The binder covers a mostly helical face of a bacterial UPF0033 domain-containing protein. A loop carrying cysteine and proline leads into a helix with exposed hydrophobic side chains, a second helix lies alongside, and charged residues line the edges. Every structure and binding outcome described here is a computed prediction rather than a measurement.

Target sequence: MKINIVVDARGFFCPIPVIKTAEAIKNLDSGGIVEVISDDPAIEHDMPAWCKSKGHEIKSMTKEGKVYRYFVQKK

Starting binder: SKSYDYDFAIEIVEIFRIILEDRPDGFLSDDNSGSYRDYAKNFAEFAKDQFKFLDSDAIDEFERNAGKNDIEELLDVIDEFLEYLKEQKEEAEQ

The predicted pose of the binder on its target:
Amino acid sequence: MKINIVVDARGFFCPIPVIKTAEAIKNLDSGGIVEVISDDPAIEHDMPAWCKSKGHEIKSMTKEGKVYRYFVQKK
Amino acid sequence: SKSYDYDFAIEIVEIFRIILEDRPDGFLSDDNSGSYRDYAKNFAEFAKDQFKFLDSDAIDEFERNAGKNDIEELLDVIDEFLEYLKEQKEEAEQ
């Protein structure tokens, strides 16, 4: 999977990790992928909600310990 | 430049609204200090840093009003703030 941008949002609480993702994704062409790293469990709800609203696709998500990794593809 | 800043500010507030509206009860998991007040406080602190071009009184008022635990009241406060931002954008474009 080719990653275009990495957003490290660890240490930030909702809604900031999604805001940082939205900021990063504006710089991508359609189909570009953002890797988002977060340690806020709210992201399990927030990222899907925002992606659904914007039409972005969550390609995958992993959780290792308390750290979430989302791979979001820009519509 | 100022119109662009307002567009981003509006987008950020809309993200906040989308997230809150999708959570009917408005509480986060136990790990996230679970009230709308905490959400609004986190957002307001971010907004003050990012939106230095805005009147700080408007952001302070948002933070004060968004400290409520009622989702309908918080969504109303957010909608008022969105209208404020849209007015400021229109003024800046003139």
């Amino acid at each position: 999977m080719k990653i275009n941008i990495v957003v490290d949002a660890r240490g930030f609480f909702c809604p900031i990790p999604v805001i940082k993702t939205a900021e990063a994704i504006k710089n991508l062409d359609s189909g570009g992928i953002v890797e988002v790293i977060s340690d806020d469990p709210a992201i399990e709800h927030d990222m899907p909600a925002w992606c659904k609203s914007k039409g972005h696709e969550i390609k995958s998500m992993t959780k290792e310990g308390k750290v979430y990794r989302y791979f979001v593809q820009k519509k | 430049s100022k119109s662009y800043d307002y567009d981003f500010a509006i987008e950020i507030v809309e993200i906040f609204r989308i997230i809150l509206e999708d959570r009917p009860d408005g509480f986060l998991s136990d790990d996230n200090s679970g009230s709308y007040r905490d959400y609004a406080k986190n957002f307001a602190e971010f907004a003050k840093d990012q939106f230095k071009f805005l009147d700080s009184d408007a952001i302070d008022e948002f933070e004060r009003n968004a400290g409520k635990n009622d989702i309908e009241e918080l969504l109303d406060v957010i909608d008022e703030f969105l209208e404020y931002l849209k007015e400021q954008k229109e003024e800046a474009e003139q």

The binder is a 94-residue minibinder. Its first helix lies against the target's P15, V18, I19 and W50, the following loop reaches the target's H45 and D46, and its second helix covers the target's C14 to I19. Each design is compared with the parent sequence, meaning the best so far. Substitutions are always in the binder.

The R23Q, L28I, Y39R variant's predicted affinity probably stays level with the parent sequence. Q23 gives up the salt bridge to target D46 but hydrogen-bonds to target H45. R39 loses the tyrosine's packing on target C14 and turns its hydrogen bond with D46 into a salt bridge, which may compensate. Position 28 stays out of contact.

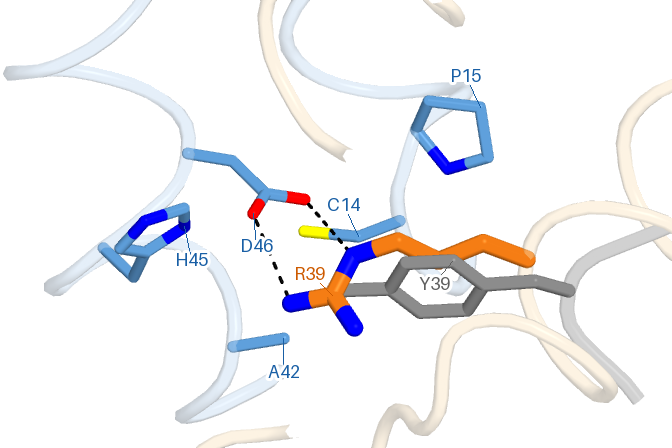
Y39R near target C14, H45 and D46, with the old side chain gray, the new one orange and target residues blue. Only one of the repeated predictions is pictured each time, with dashes for its possible hydrogen bonds; some don't hold up in repeat predictions, and the text doesn't count them.

With I15K, D22E and F46M, the modelled complex seems far more loosely bound. No reliable pose emerges. In the parent sequence, I15 rests on target V18, I19 and W50, F46 covers target I16 and I19, and D22 meets target H45 and A49. Burying a lysine in that hydrophobic patch is a plausible cause, though the other substitutions may contribute.

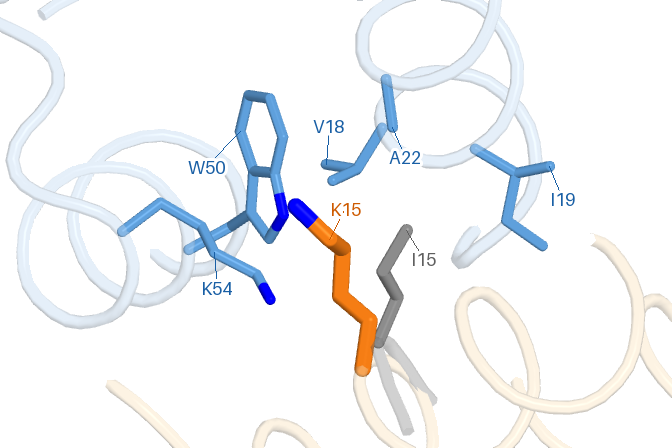
I15K laid onto the earlier pose, beside target V18, I19 and W50.

The binder next takes E11P and I19F, and the predicted outcome is a steep decline in binding. The binder's placement becomes uncertain. Proline cannot keep the salt bridge to target K26 and tends to break helices, while phenylalanine may be too large for the isoleucine's seat against target P15, V18 and D46.

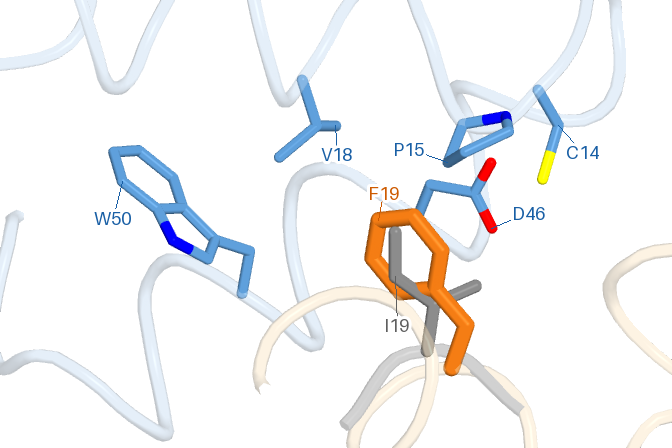
I19F among target P15, V18 and D46.

For the F8H, D31P, N32I variant, computed affinity probably matches the parent sequence. H8 still lies against target E23 and adds a hydrogen bond to it. The loop loses its contact with target P41 and a glancing one with target A42, suggesting that these matter little.

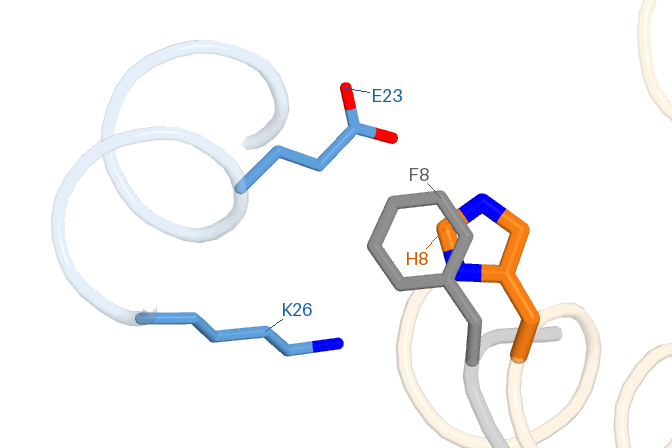
F8H beside target E23 and K26.

With I19K, R23K and Y39R, the predicted complex seems much looser. Again there is no dependable pose. Y39R was tolerated earlier and R23K keeps the charge, so suspicion falls on I19K, which brings a charge to a position enclosed partly by target P15 and V18.

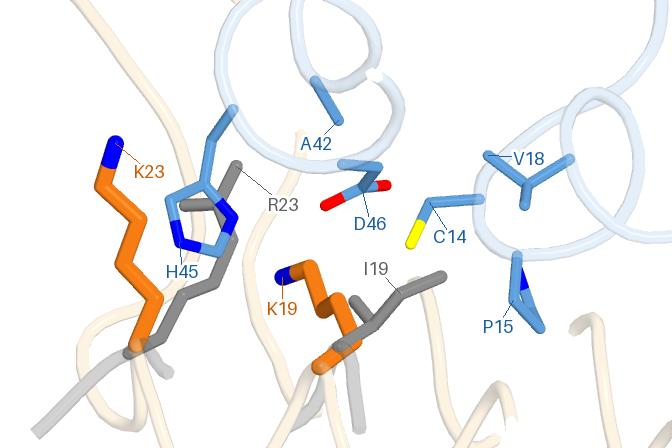
I19K and R23K laid onto the earlier pose, near target P15, V18, H45 and D46.

E11L and R23Y come next, and predicted binding declines. The salt bridges to target K26 and D46 both disappear: L11 only grazes target E23, and Y23 just rests on target H45. The binder also shifts. Its F8 reaches target I19, but its own I19 leaves target P15 and V18, and D22 loses its backbone hydrogen bond to H45.

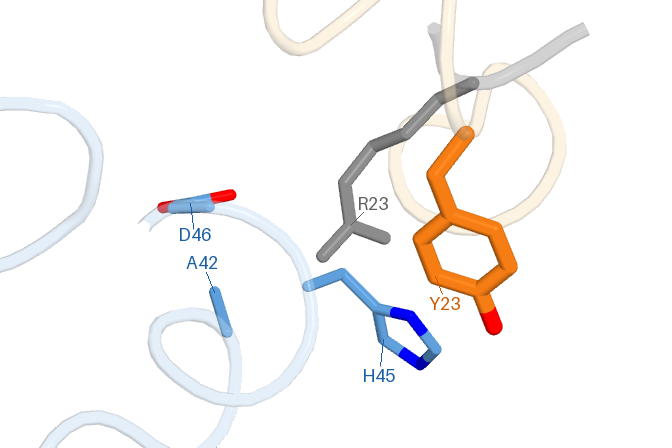
R23Y near target A42, H45 and D46.

The F8V, I18A, N32E variant's computed affinity probably sinks below the parent sequence. V8 no longer reaches target E23, and A18 only brushes target A49 and S53, where isoleucine sat firmly on S53. E32 makes no lasting contact. Shortening two side chains probably leaves too little surface covered, despite new packing of binder Y39 on target D46.

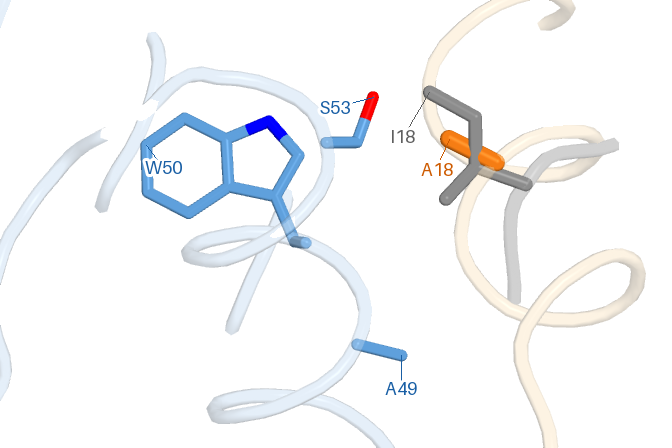
I18A beside target A49, W50 and S53.

With E11Y, R23T and Y39V, the modelled complex seems just as tightly bound. Y11 replaces the salt bridge with packing on target A22 and K26 and a hydrogen bond to the A22 backbone. T23 hardly reaches target H45, and V39 keeps only the contact with target C14. Neither binds target D46 now, so the gains at position 11 may be offsetting a loss.

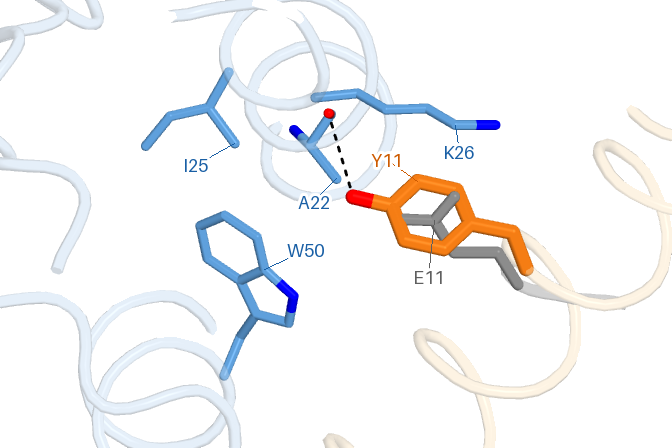
E11Y near target A22 and K26.

The substitutions Y4R, I12A and D22N give a predicted improvement in binding. Contacts explain little of it. R4 loses a faint touch on target K26, A12 still meets target I19, and N22 stays on target A49 without the backbone hydrogen bond to H45. Binder F8 now also reaches target I19. Removing a negative charge near target D46 may help. All three substitutions enter the parent sequence.

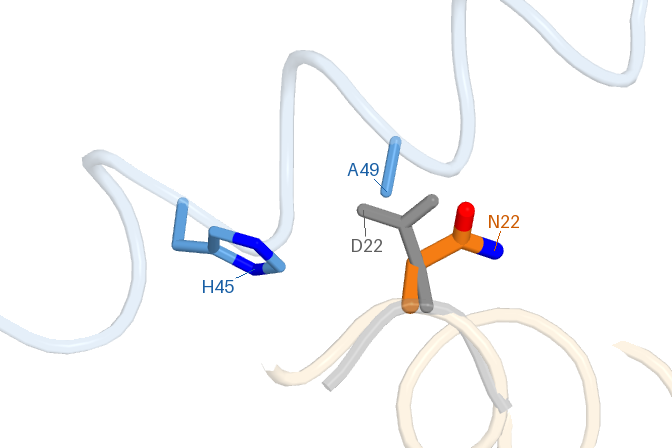
D22N beside target H45 and A49.

The F8Y, F16V, I18Q variant's predicted affinity probably holds level with this new parent sequence. Y8 leaves target I19 but hydrogen-bonds to target E23. V16 reaches target P15 as phenylalanine did, and Q18 exchanges packing on target W50 for a hydrogen bond while staying on target S53. These positions seem flexible as long as contact is maintained.

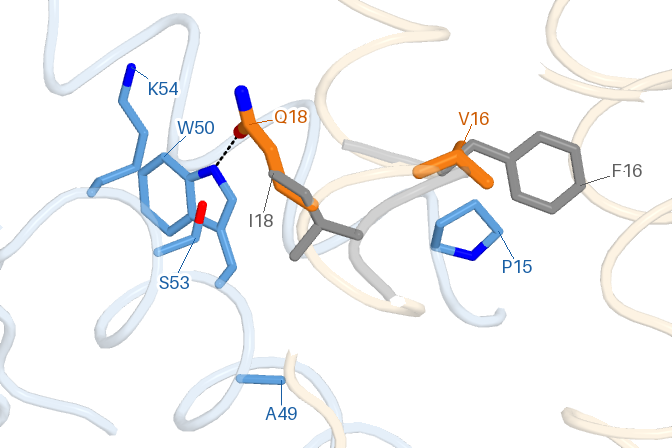
I18Q and F16V near target P15, W50 and S53.

With R23L, P24H and L28E, the complex is predicted to be more loosely bound. L23 lies on target H45 and hydrogen-bonds to it through the backbone, but cannot form the salt bridge to target D46. H24 loses the proline's contact with H45, and E28 touches nothing steadily. Losing proline may also make the loop floppier.

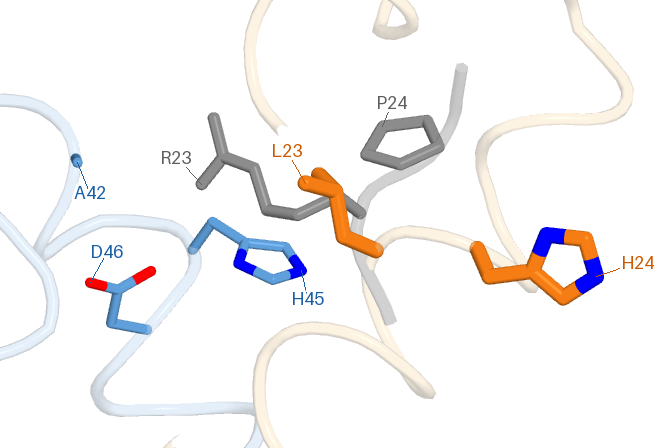
R23L and P24H near target A42, H45 and D46.

The next design carries F8A, I15K and N42Q, and predicted binding falls sharply. No credible pose is found. F8 had covered target I19 and E23, and N42 had hydrogen-bonded to the backbone of target C14. Both designs containing I15K lose the pose, which supports, without isolating, the idea that target V18, I19 and W50 reject a buried charge.

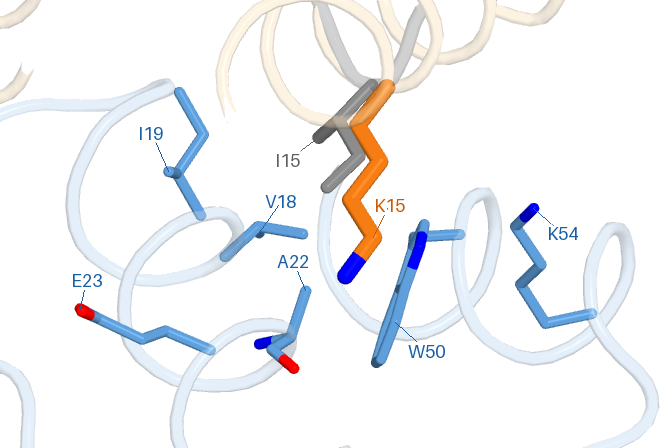
I15K laid onto the earlier pose, among target V18, I19, A22 and W50.

The I15T, S33R variant's computed affinity probably rises above the parent sequence. Threonine, branched like isoleucine but smaller and still uncharged, keeps target V18, I19 and W50 and adds target A22. Position 33 remains out of contact, so a better fit at 15 is the likelier cause. The gain comes even though binder F8 and A12 leave target I19 and E11 loses its bridge to target K26. Both substitutions are carried forward.

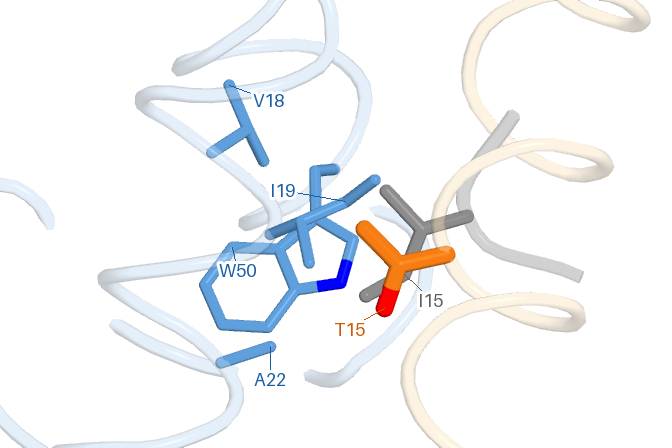
I15T among target V18, I19, A22 and W50.

With T15N, I18E and N42A, the modelled complex seems looser. N15 keeps only target A22, suggesting that threonine's shape matters more than polarity alone. E18 trades packing on target W50 and S53 for a salt bridge to target K54, and A42 cannot hydrogen-bond to the backbone of target C14. A restored bridge from binder E11 to target K26 does not make up the difference.

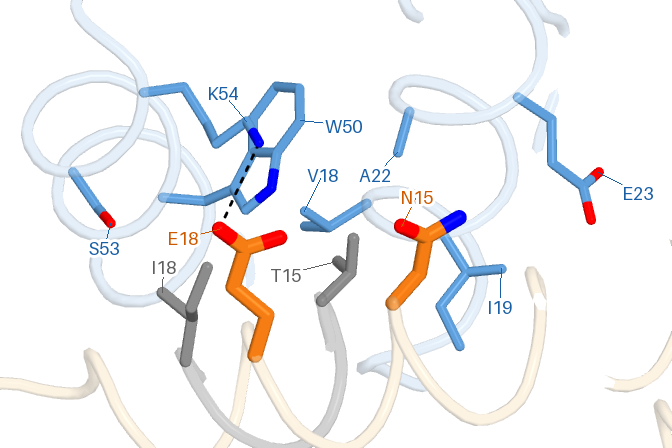
T15N and I18E near target V18, A22, W50 and K54.

E11F, N22W and Y39I are introduced, and the expected outcome for binding is a decline. F11 spreads over target A22, E23 and K26 but loses the salt bridge E11 now makes with target K54. W22 covers target A49, K52 and S53 but drops the backbone hydrogen bond to target H45 that N22 has regained. I39 keeps target C14 and P15 and loses D46. The added hydrophobic surface apparently does not repay three lost polar interactions.

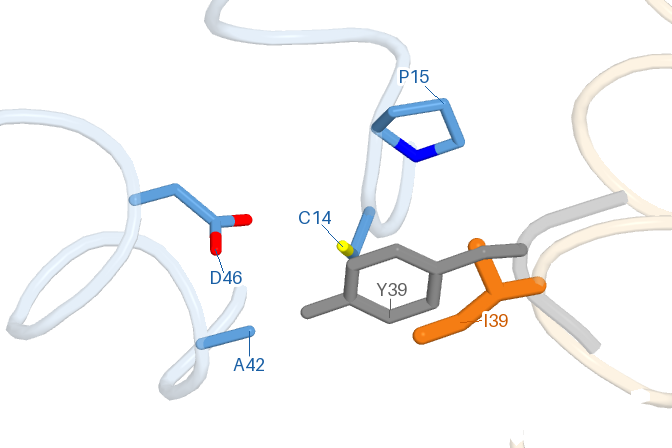
Y39I beside target C14, P15 and D46.

The N22F, R23Y, F46L variant's predicted affinity probably drops far below the parent sequence. F22 lies on target A49 and K52 without the bond to target H45. Y23 only packs on H45, giving up the salt bridge to target D46 and a hydrogen bond to the backbone of target A42. L46 retains target I16 and I19, so the visible damage is polar, though losing the ring could also matter.

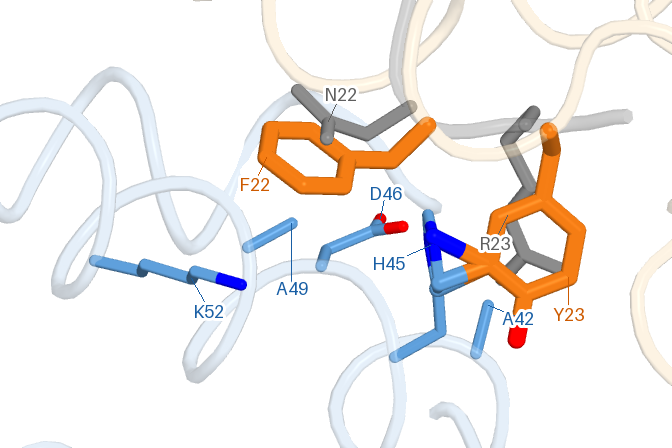
N22F and R23Y near target H45, D46, A49 and K52.

With F46Y, F51Y and A58V, the computed complex seems more tightly bound. Y46 keeps the ring on target I16 and I19, extends to target K20 and E23, and hydrogen-bonds to E23. Y51, previously out of contact, bonds to E23 too, while V58 stays away from the target. Two hydroxyls meeting one carboxylate plausibly explain the gain. Binder R4 also bonds to target N27, and I18 reaches target K54. All three substitutions join the parent sequence.

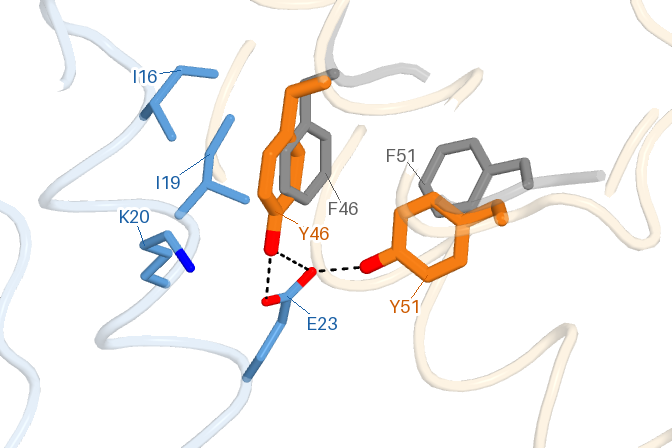
F46Y and F51Y near target I16, I19, K20 and E23.

A12E and Y46M follow, with a large predicted decline in binding. Where alanine barely met the target, E12 packs on target I19 and sets a negative charge close to target E23. M46 keeps target I16 and I19 but loses K20 and the hydrogen bond to E23. Repulsion and lost bonding probably compound each other, and hydrogen bonds from binder R4 to target N27 and T15 to target W50 vanish as well.

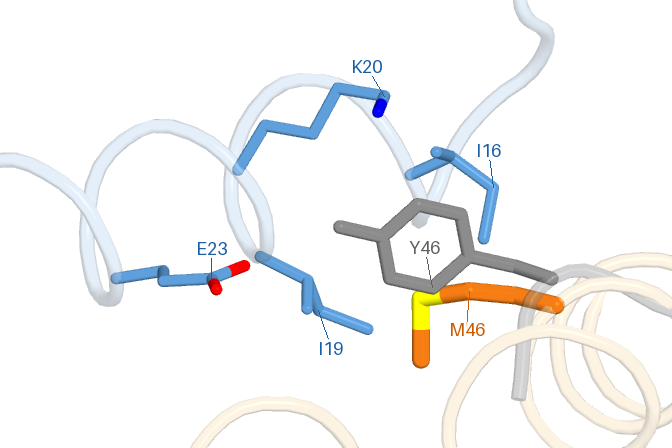
Y46M beside target I16, I19, K20 and E23.

The best design combines Y4R, A58V and S33R with the interface substitutions I12A, I15T, D22N, F46Y and F51Y. It is predicted to bind far better than the starting binder, with a confidently modelled interface.

Final binder: SKSRDYDFAIEAVETFRIILENRPDGFLSDDNRGSYRDYAKNFAEYAKDQYKFLDSDVIDEFERNAGKNDIEELLDVIDEFLEYLKEQKEEAEQ

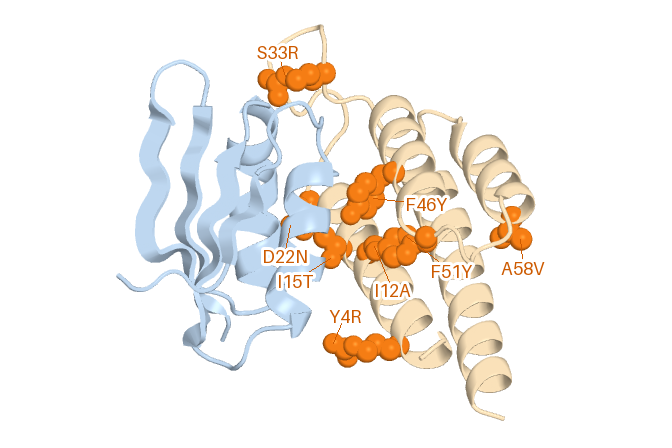
The final complex, with the target pale blue, the binder pale orange and side chains that differ from the start as orange spheres.

The predictions favor a closely fitted, uncharged core on target P15, V18, I19 and W50. Binder position 15 does best with threonine, which packs there and hydrogen-bonds to W50, and position 19 with isoleucine. At position 46 they favor an aromatic ring over target I16 and I19, ideally tyrosine, joined by Y51 in bonding to target E23.

Around that core, they favor N22, R23 and Y39 facing target H45 and D46, N42 on the backbone of target C14, a ring at position 8, a small residue at 12, and enough length at 18 to reach target S53. Some of these edge contacts can be exchanged for others at no predicted cost. The features to avoid, each seen only alongside other substitutions, are lysine at 15 or 19, proline at 11, an acid at 12 near target E23, large hydrophobic residues at 22 or 23, and methionine or leucine at 46.